# Fitting a minibinder to an Aromatoleum methyltransferase domain

How can a small protein cover oily side chains without stranding the polar groups beside them? That is the problem posed by this site on a methyltransferase domain-containing protein from Aromatoleum, where strands and loops mix aromatic rings and prolines with charges and exposed backbone.

Target sequence: MATDALRPLVRKAYADAATKAAAVVPGKRPLACTPHSGLGCGSPTTIAGLTPGDWVLDLGCGAGFDCLAAAVEVGRRGRVVGVDMTPEMVRLASRHARDADVPTVSFVQAEIESLPFPDASFDVVMSNCVINLCADKQRIFAEAWRVLKPGGRLAVADIVAVALLPVELHGELALHTGCVAGATALEGLAAMLREAGFASAEIAIAQHGRSVIDSWAPGRAIQHFVAAANITATKQARDISR

Starting binder, 65 residues: MSFDDYEDFDEEEFEREFDRALRILMNNMGMSREEAKEQIKELAKIFFGEFIEENPEVFERVISR

Folding the sequences together gives this model.
């Protein structure tokens, strides 16, 4: 699949979603859980084990709702940073944080393959249905590992391949649900996490969302080839790079 | 080089982190130098706020490059 050729289309789709979300009547929240606004695959805040004072990075933050939820969990002494490559999403997420009066959340325009943050800056890196949109998942996991503190953890909600997705569906799904078209097989995903340096990694198939997955391409039975998964991984408590 | 360990953080480290972030934003995101510098000012406040408050002259010198 020409995954790098899909990045401009994915960027445009997110920009269009941000424009639509900005036109939404005030008071509607959250948008990350609907098929039209968030492209979300689950709730990484529920699997991240956030505690007060944690510093959290959200890869592909979209409209910022997972970040706002994380901010509640980490409290006034914690910090949440959301990254999105589209400036329209960053502006929308920033507006949502201002409207909610949440000063512990900040948003940054950047690609998640190359993060503008120091080594060992965060307690938690989370992501919701974004990593599959990227061609170089190995680099994303390596960057997540780099910016995590020793003992820090990765928490990802995304779509994984549980059977070989028919080639004829790849292009069609990329137009509607890019995270499905880019799904990686479980064995490959585990290998990438290990090669990135994570001391442990667990991939748990989530039972939620089978009917939602089916609705993304009705009549194509895509729920037989992909499933929602909760992915967790831990960086070794001691820095072995020295 | 952690925002939680200001004891090890100094001017040279601040310059190095600034230069890394600038390179990333300009090269990978295609930002103009001025666009990248504005975003890095915000990042610096997030990660190095105490250093900046204690060393405003370093901050001003580095961002003016």
């Amino acid at each position: 699949m020409a995954t790098d050729a899909l990045r401009p289309l994915v960027r445009k789709a997110y920009a269009d979603a941000a424009t639509k979300a900005a036109a939404v009547v005030p008071g509607k929240r959250p948008l990350a859980c609907t098929p039209h606004s968030g492209l979300g695959c689950g709730s990484p805040t529920t699997i991240a084990g956030l505690t007060p004072g944690d510093w959290v990075l959200d890869l592909g933050c979209g409209a910022g709702f997972d970040c706002l939820a994380a901010a509640v969990e980490v409290g006034r002494r914690g910090r949440v940073v959301g990254v999105d490559m589209t400036p329209e999403m960053v502006r929308l997420a920033s507006r949502h944080a201002r409207d909610a009066d949440v000063p512990t959340v900040s948003f940054v325009q950047a690609e998640i393959e190359s993060l503008p943050f120091p080594d060992a800056s965060f307690d938690v890196v989370m992501s919701n249905c974004v990593i599959n949109l990227c061609a170089d998942k190995q680099r994303i996991f390596a960057e997540a590992w780099r910016v995590l503190k020793p003992g820090g953890r990765l928490a990802v909600a995304d779509i994984v391949a549980v059977a070989l997705l028919p080639v004829e569906l790849h292009g069609e799904l990329a137009l509607h649900t890019g995270c499905v078209a880019g799904a990686t097989a479980l064995e490959g995903l585990a290998a990438m996490l290990r090669e990135a340096g994570f001391a442990s990694a667990e991939i748990a198939i989530a039972q939620h969302g089978r009917s939602v997955i089916d609705s993304w391409a009705p009549g194509r039975a895509i729920q037989h080839f992909v499933a929602a998964a909760n992915i967790t991984a831990t960086k070794q408590a001691r820095d072995i790079s020295r | 080089m952690s925002f939680d360990d200001y004891e090890d953080f100094d001017e040279e480290e601040f310059e190095r982190e600034f230069d890394r972030a600038l390179r990333i934003l300009m090269n990978n995101m295609g930002m103009s130098r001025e666009e990248a510098k504005e975003q890095i000012k915000e990042l610096a406040k997030i990660f190095f706020g105490e250093f900046i408050e204690e060393n405003p002259e370093v901050f001003e010198r580095v961002i003016s490059r």

All structures and outcomes here come from computer prediction, and none is a laboratory measurement. Mutations are always in the binder, and each mutant is compared with the parent, the best design so far.

## Mutant 1

Problem: What do A21L and I24R do in helix 1?

Solution: Predicted binding is greatly reduced. In the parent, A21 grazes target P116, and I24 rests on target S114 and P116. The mutant has no reliable pose. Crowding at 21 or charge replacing a nonpolar contact at 24 could be responsible. The parent stays.

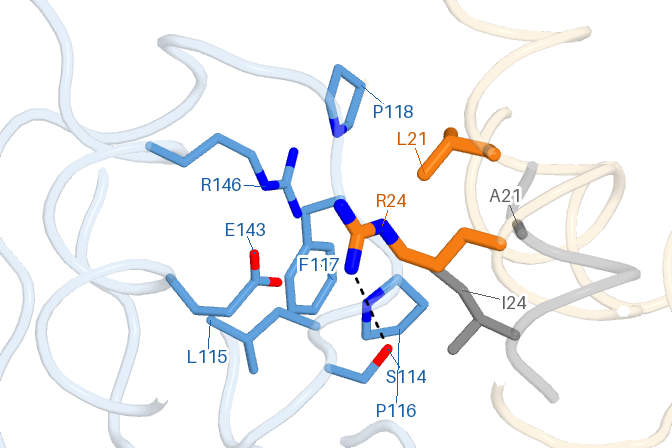
A21L and I24R near target S114, P116 and P118, with old side chains gray, new ones orange and target residues blue. These views use one predicted model apiece and draw its polar contacts as dashes; the text counts only contacts that most of the models share.

## Mutant 2

Problem: How does F47D fare in helix 2?

Solution: It is predicted to be severely damaging and is dropped. F47 lies against target W55, F117, P118, S121 and F122, whereas D47 yields no credible pose. A short, charged side chain probably cannot shed its water to enter this largely hydrophobic patch.

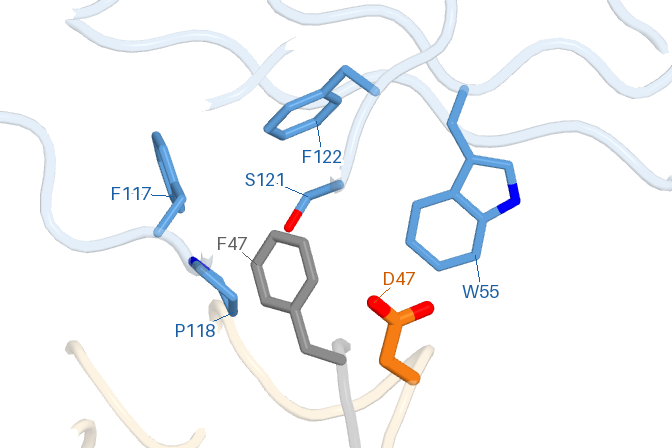
F47D laid onto the parent's pose, with target W55, F117, P118 and F122.

## Mutant 3

Problem: What follows from N27E in helix 1 with L43I in helix 2?

Solution: Predicted binding is essentially unchanged, so the parent stays. Position 27 makes no lasting contact in either form. Isoleucine at 43 covers target V108, P116 and F117 just as leucine does, while binder I46 also reaches target V81.

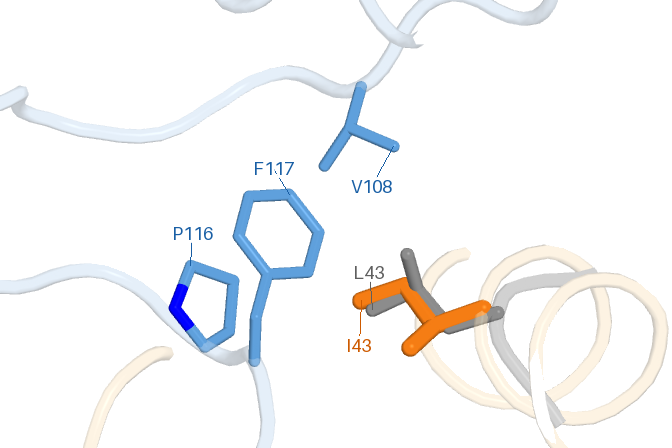
L43I beside target V108, P116 and F117.

## Mutant 4

Problem: What is the effect of M29L in helix 1 and I46V in helix 2?

Solution: The pair is predicted to be tolerated, but is not adopted. L29 keeps methionine's contacts with target Q109, A110 and E111 and loses M85. V46 still meets target W55 and R79. Both positions seem to accept a shorter hydrophobic side chain.

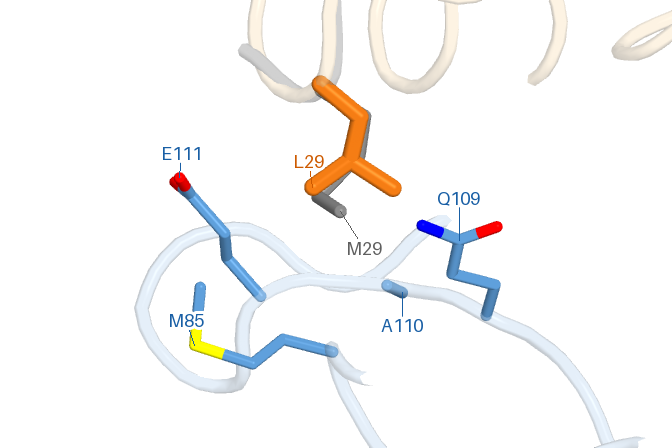
M29L with target M85, Q109, A110 and E111.

## Mutant 5

Problem: What happens with S2T and D8N in the N-terminal loop?

Solution: Predicted binding stays about level, and the parent remains. Neither position holds a steady contact before or after, which may be why an added methyl group and a lost charge matter so little.

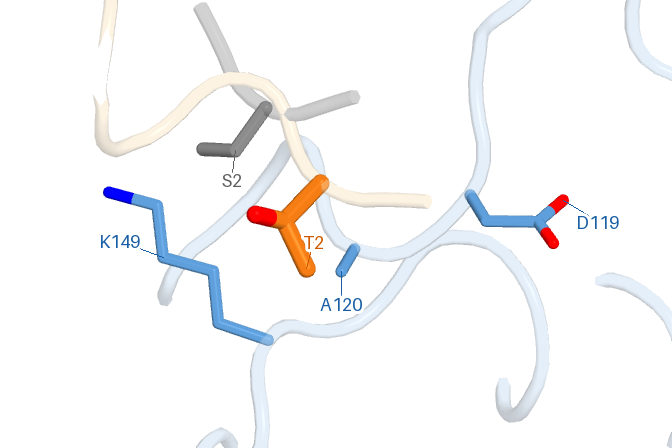
S2T with target D119, A120 and K149.

## Mutant 6

Problem: What does A21R do alone in helix 1?

Solution: Predicted binding falls sharply, and the mutation is discarded. Alanine's light touch on target P116 gives way to a complex with no dependable pose. Together with the mutant carrying A21L, this suggests little room at 21, either against the target or within the binder.

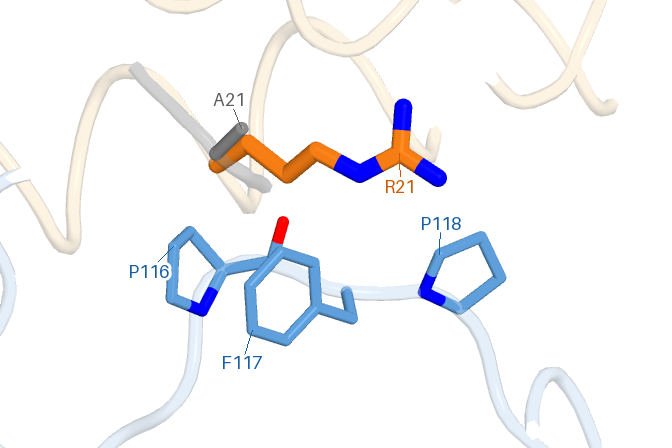
A21R near target P116, F117 and P118.

## Mutant 7

Problem: How do N28S in helix 1 and E50P in helix 2 fare together?

Solution: Predicted binding is improved, and this mutant becomes the parent. N28 hydrogen-bonds to target S114, while the smaller S28 only brushes E111 and S114. Position 50 has no steady contact either way, though proline may alter the local backbone. The contacts do not explain the gain, and neither mutation can be credited alone.

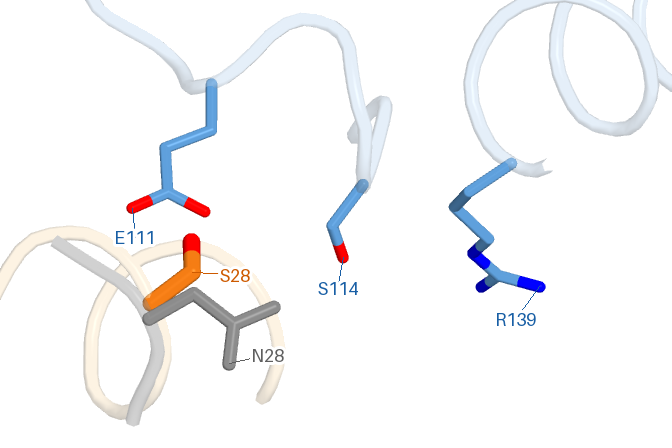
N28S with target E111, S114 and R139.

## Mutant 8

Problem: What comes of Q39A and F47Q, both in helix 2?

Solution: The combination is predicted to be highly damaging and is set aside. Q39 lies against target Q109 and hydrogen-bonds to its backbone, while F47 contacts the target's aromatic cluster. No convincing pose remains. A polar group at 47 is a plausible cause, as with F47D, but losing glutamine at 39 may contribute.

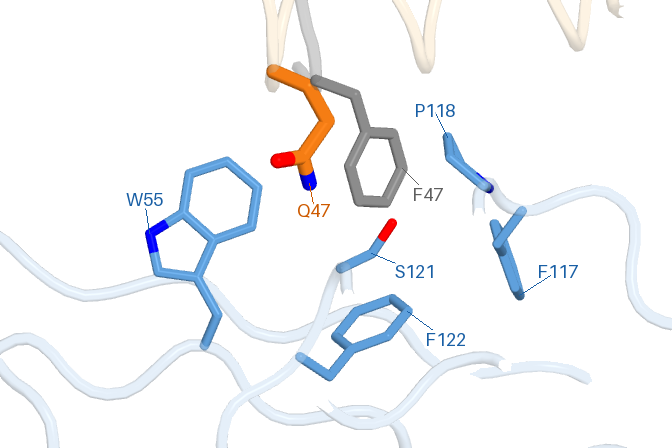
F47Q laid onto the parent's pose, with target W55, F117 and F122.

## Mutant 9

Problem: What do R20Q in helix 1 and F47I in helix 2 do?

Solution: Predicted binding is greatly reduced, so the parent stays. R20 forms a salt bridge with target D119, despite lying against the like-charged target R146; Q20 makes no steady contact. I47 keeps target W55 and F117 but loses S121 and F122. Binder Q39 and I46 also lose packing on target Q109 and W55, respectively. Isoleucine may lack the ring's reach, though the lost salt bridge could matter too.

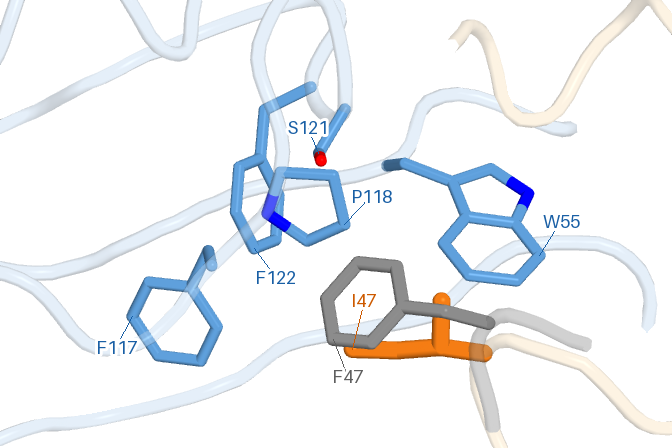
F47I with target W55, F117, S121 and F122.

## Mutant 10

Problem: What is the result of Q39M in helix 2?

Solution: It is predicted to be very damaging and is not kept. Methionine packs against target V108 and Q109, but cannot reproduce glutamine's hydrogen bond to the Q109 backbone. Covering that backbone without offering it a partner may be costly.

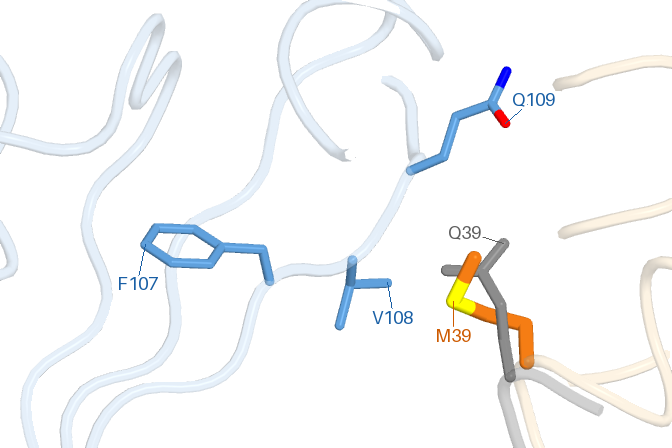
Q39M with target F107, V108 and Q109.

## Mutant 11

Problem: How does helix 2 respond to I40A and E42H?

Solution: The pair is predicted to be advantageous and gives the new parent. Neither original residue has a steady target contact, nor does A40. H42, however, hydrogen-bonds to the backbone of target F107, and binder I46 gains target S106. Binder A21 leaves target P116, and Q39 loses its contacts with target Q109, so that hydrogen bond is dispensable here. Histidine may supply an alternative anchor on the strand, although its effect cannot be separated from that of I40A.

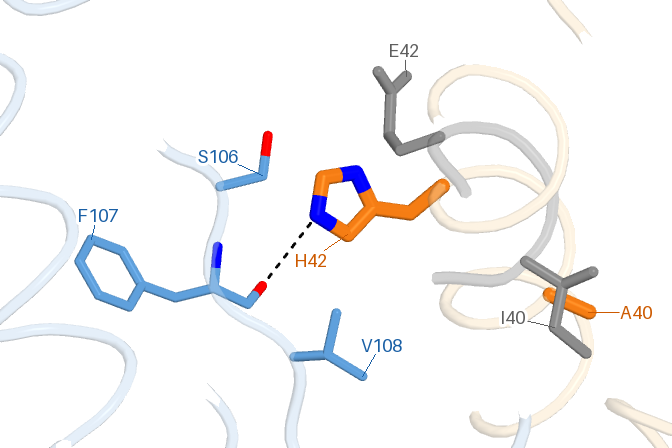
E42H and I40A with target S106, F107 and V108.

## Mutant 12

Problem: What does Y6F do in the N-terminal loop?

Solution: Predicted binding is about the same, and the parent is retained. Neither ring engages the target steadily, so the tyrosine hydroxyl appears to add little.

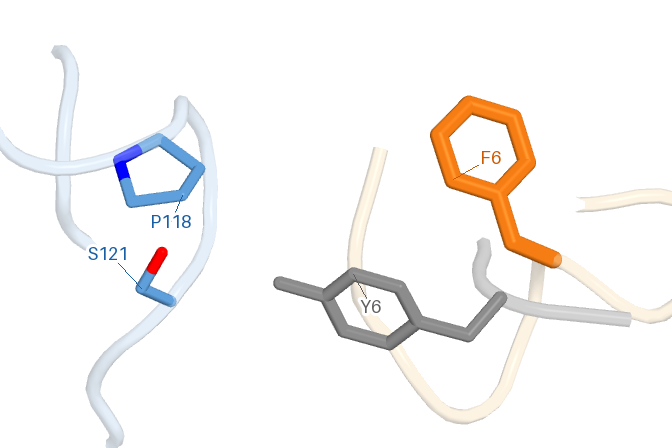
Y6F with target P118 and S121.

## Mutant 13

Problem: How does L43I fare alone in helix 2 of the current parent?

Solution: Predicted binding is improved, and L43I is carried forward. Both side chains contact target V108, P116 and F117, while binder F3 newly packs against target P118. Isoleucine branches closer to the backbone, which may subtly adjust the fit. The same mutation brings no gain in mutant 3, alongside N27E in an earlier parent, so its benefit seems to depend on context.

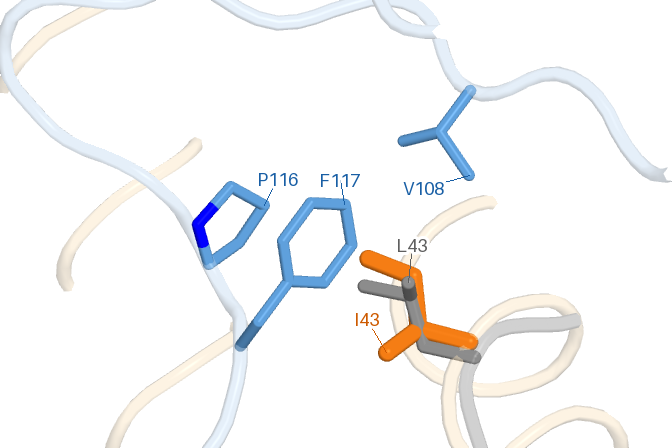
L43I with target V108, P116 and F117.

## Mutant 14

Problem: What do Y6F and D8N do together in the N-terminal loop?

Solution: They are predicted to be tolerated, without displacing the parent. Y6 now hydrogen-bonds to the backbone of target A120, a bond phenylalanine cannot make. Position 8 has no steady contact in either form. The bond seems worth little, perhaps because water can readily replace it.

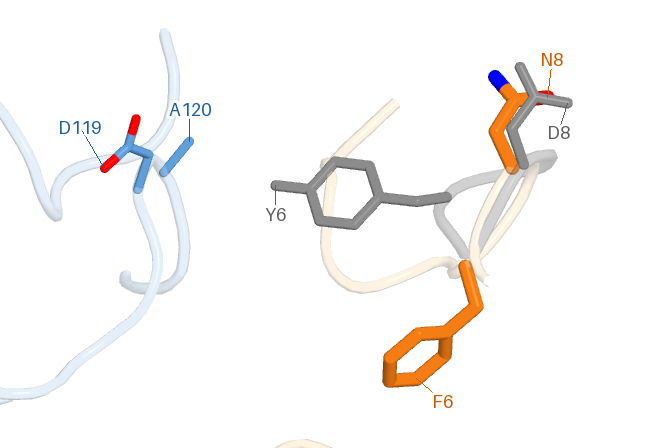
Y6F and D8N with target D119 and A120.

## Mutant 15

Problem: What happens when S2T accompanies Y6F in that loop?

Solution: Predicted binding is again about unchanged, and neither mutation is kept. Position 2 loses a faint contact with target W55, position 6 loses its bond to target A120, and binder F3 leaves target P118. These loop contacts appear peripheral, which also casts doubt on F3 as the reason for the gain with L43I.

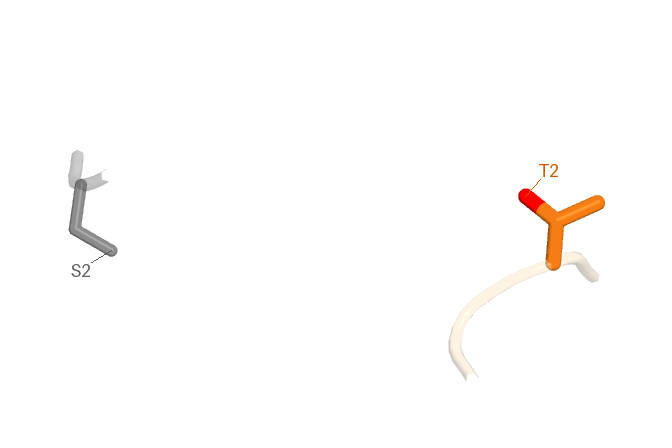
S2T, with the parent laid onto the new pose and no target residue close enough to draw.

## Mutant 16

Problem: What is the effect of R20P and I24L in helix 1?

Solution: Predicted binding drops steeply, and the parent stays. P20 loses arginine's salt bridge to target D119. L24 keeps target S114 and P116 but loses L115, and binder F3 leaves target P118. Proline may also distort the helix, since it lacks a backbone NH. The share owed to each mutation is unknown.

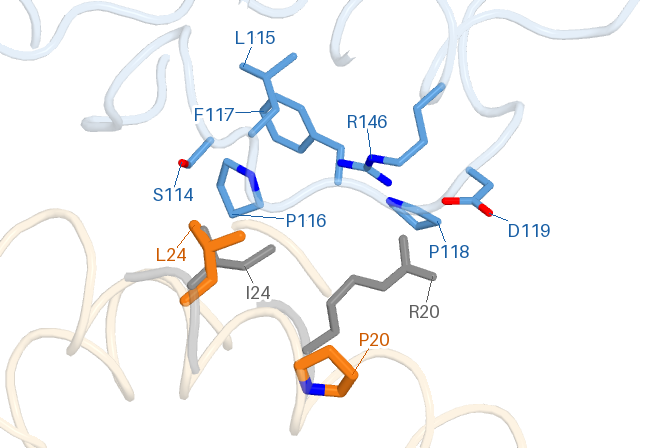
R20P and I24L with target S114, L115, P116, D119 and R146.

## What this target wants

The best design is mutant 13, carrying N28S, I40A, E42H, L43I and E50P. Its modelled interface is confident, and its predicted binding is greatly improved over the start.

Final sequence: MSFDDYEDFDEEEFEREFDRALRILMNSMGMSREEAKEQAKHIAKIFFGPFIEENPEVFERVISR

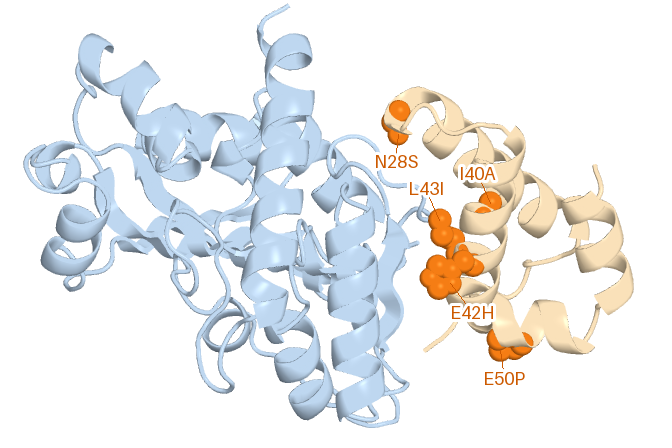
The final complex, with the target pale blue, the binder pale orange and side chains that differ from the start as orange spheres.

The predictions favor a hydrophobic center. Binder position 47 suits phenylalanine, which spans target W55, F117, P118, S121 and F122. Position 43 suits an aliphatic side chain over target V108, P116 and F117, with isoleucine preferred in the later parent. Binder I24, L25 and F48 extend the cover over target P116 and P118, while positions 29 and 46 accept shorter hydrophobic residues.

Around that center, the predictions favor binder R20 opposite target D119 and H42 against the target F107 backbone, though neither is tested alone. S28, A40 and P50 likewise enter only in pairs. Binder positions 2, 6 and 8 tolerate conservative changes.

The predictions argue against bulk at binder position 21, methionine at 39, and charged or polar side chains at 47. Isoleucine at 47, glutamine or proline at 20, and arginine or leucine at 24 also merit caution, although each appears only alongside another mutation.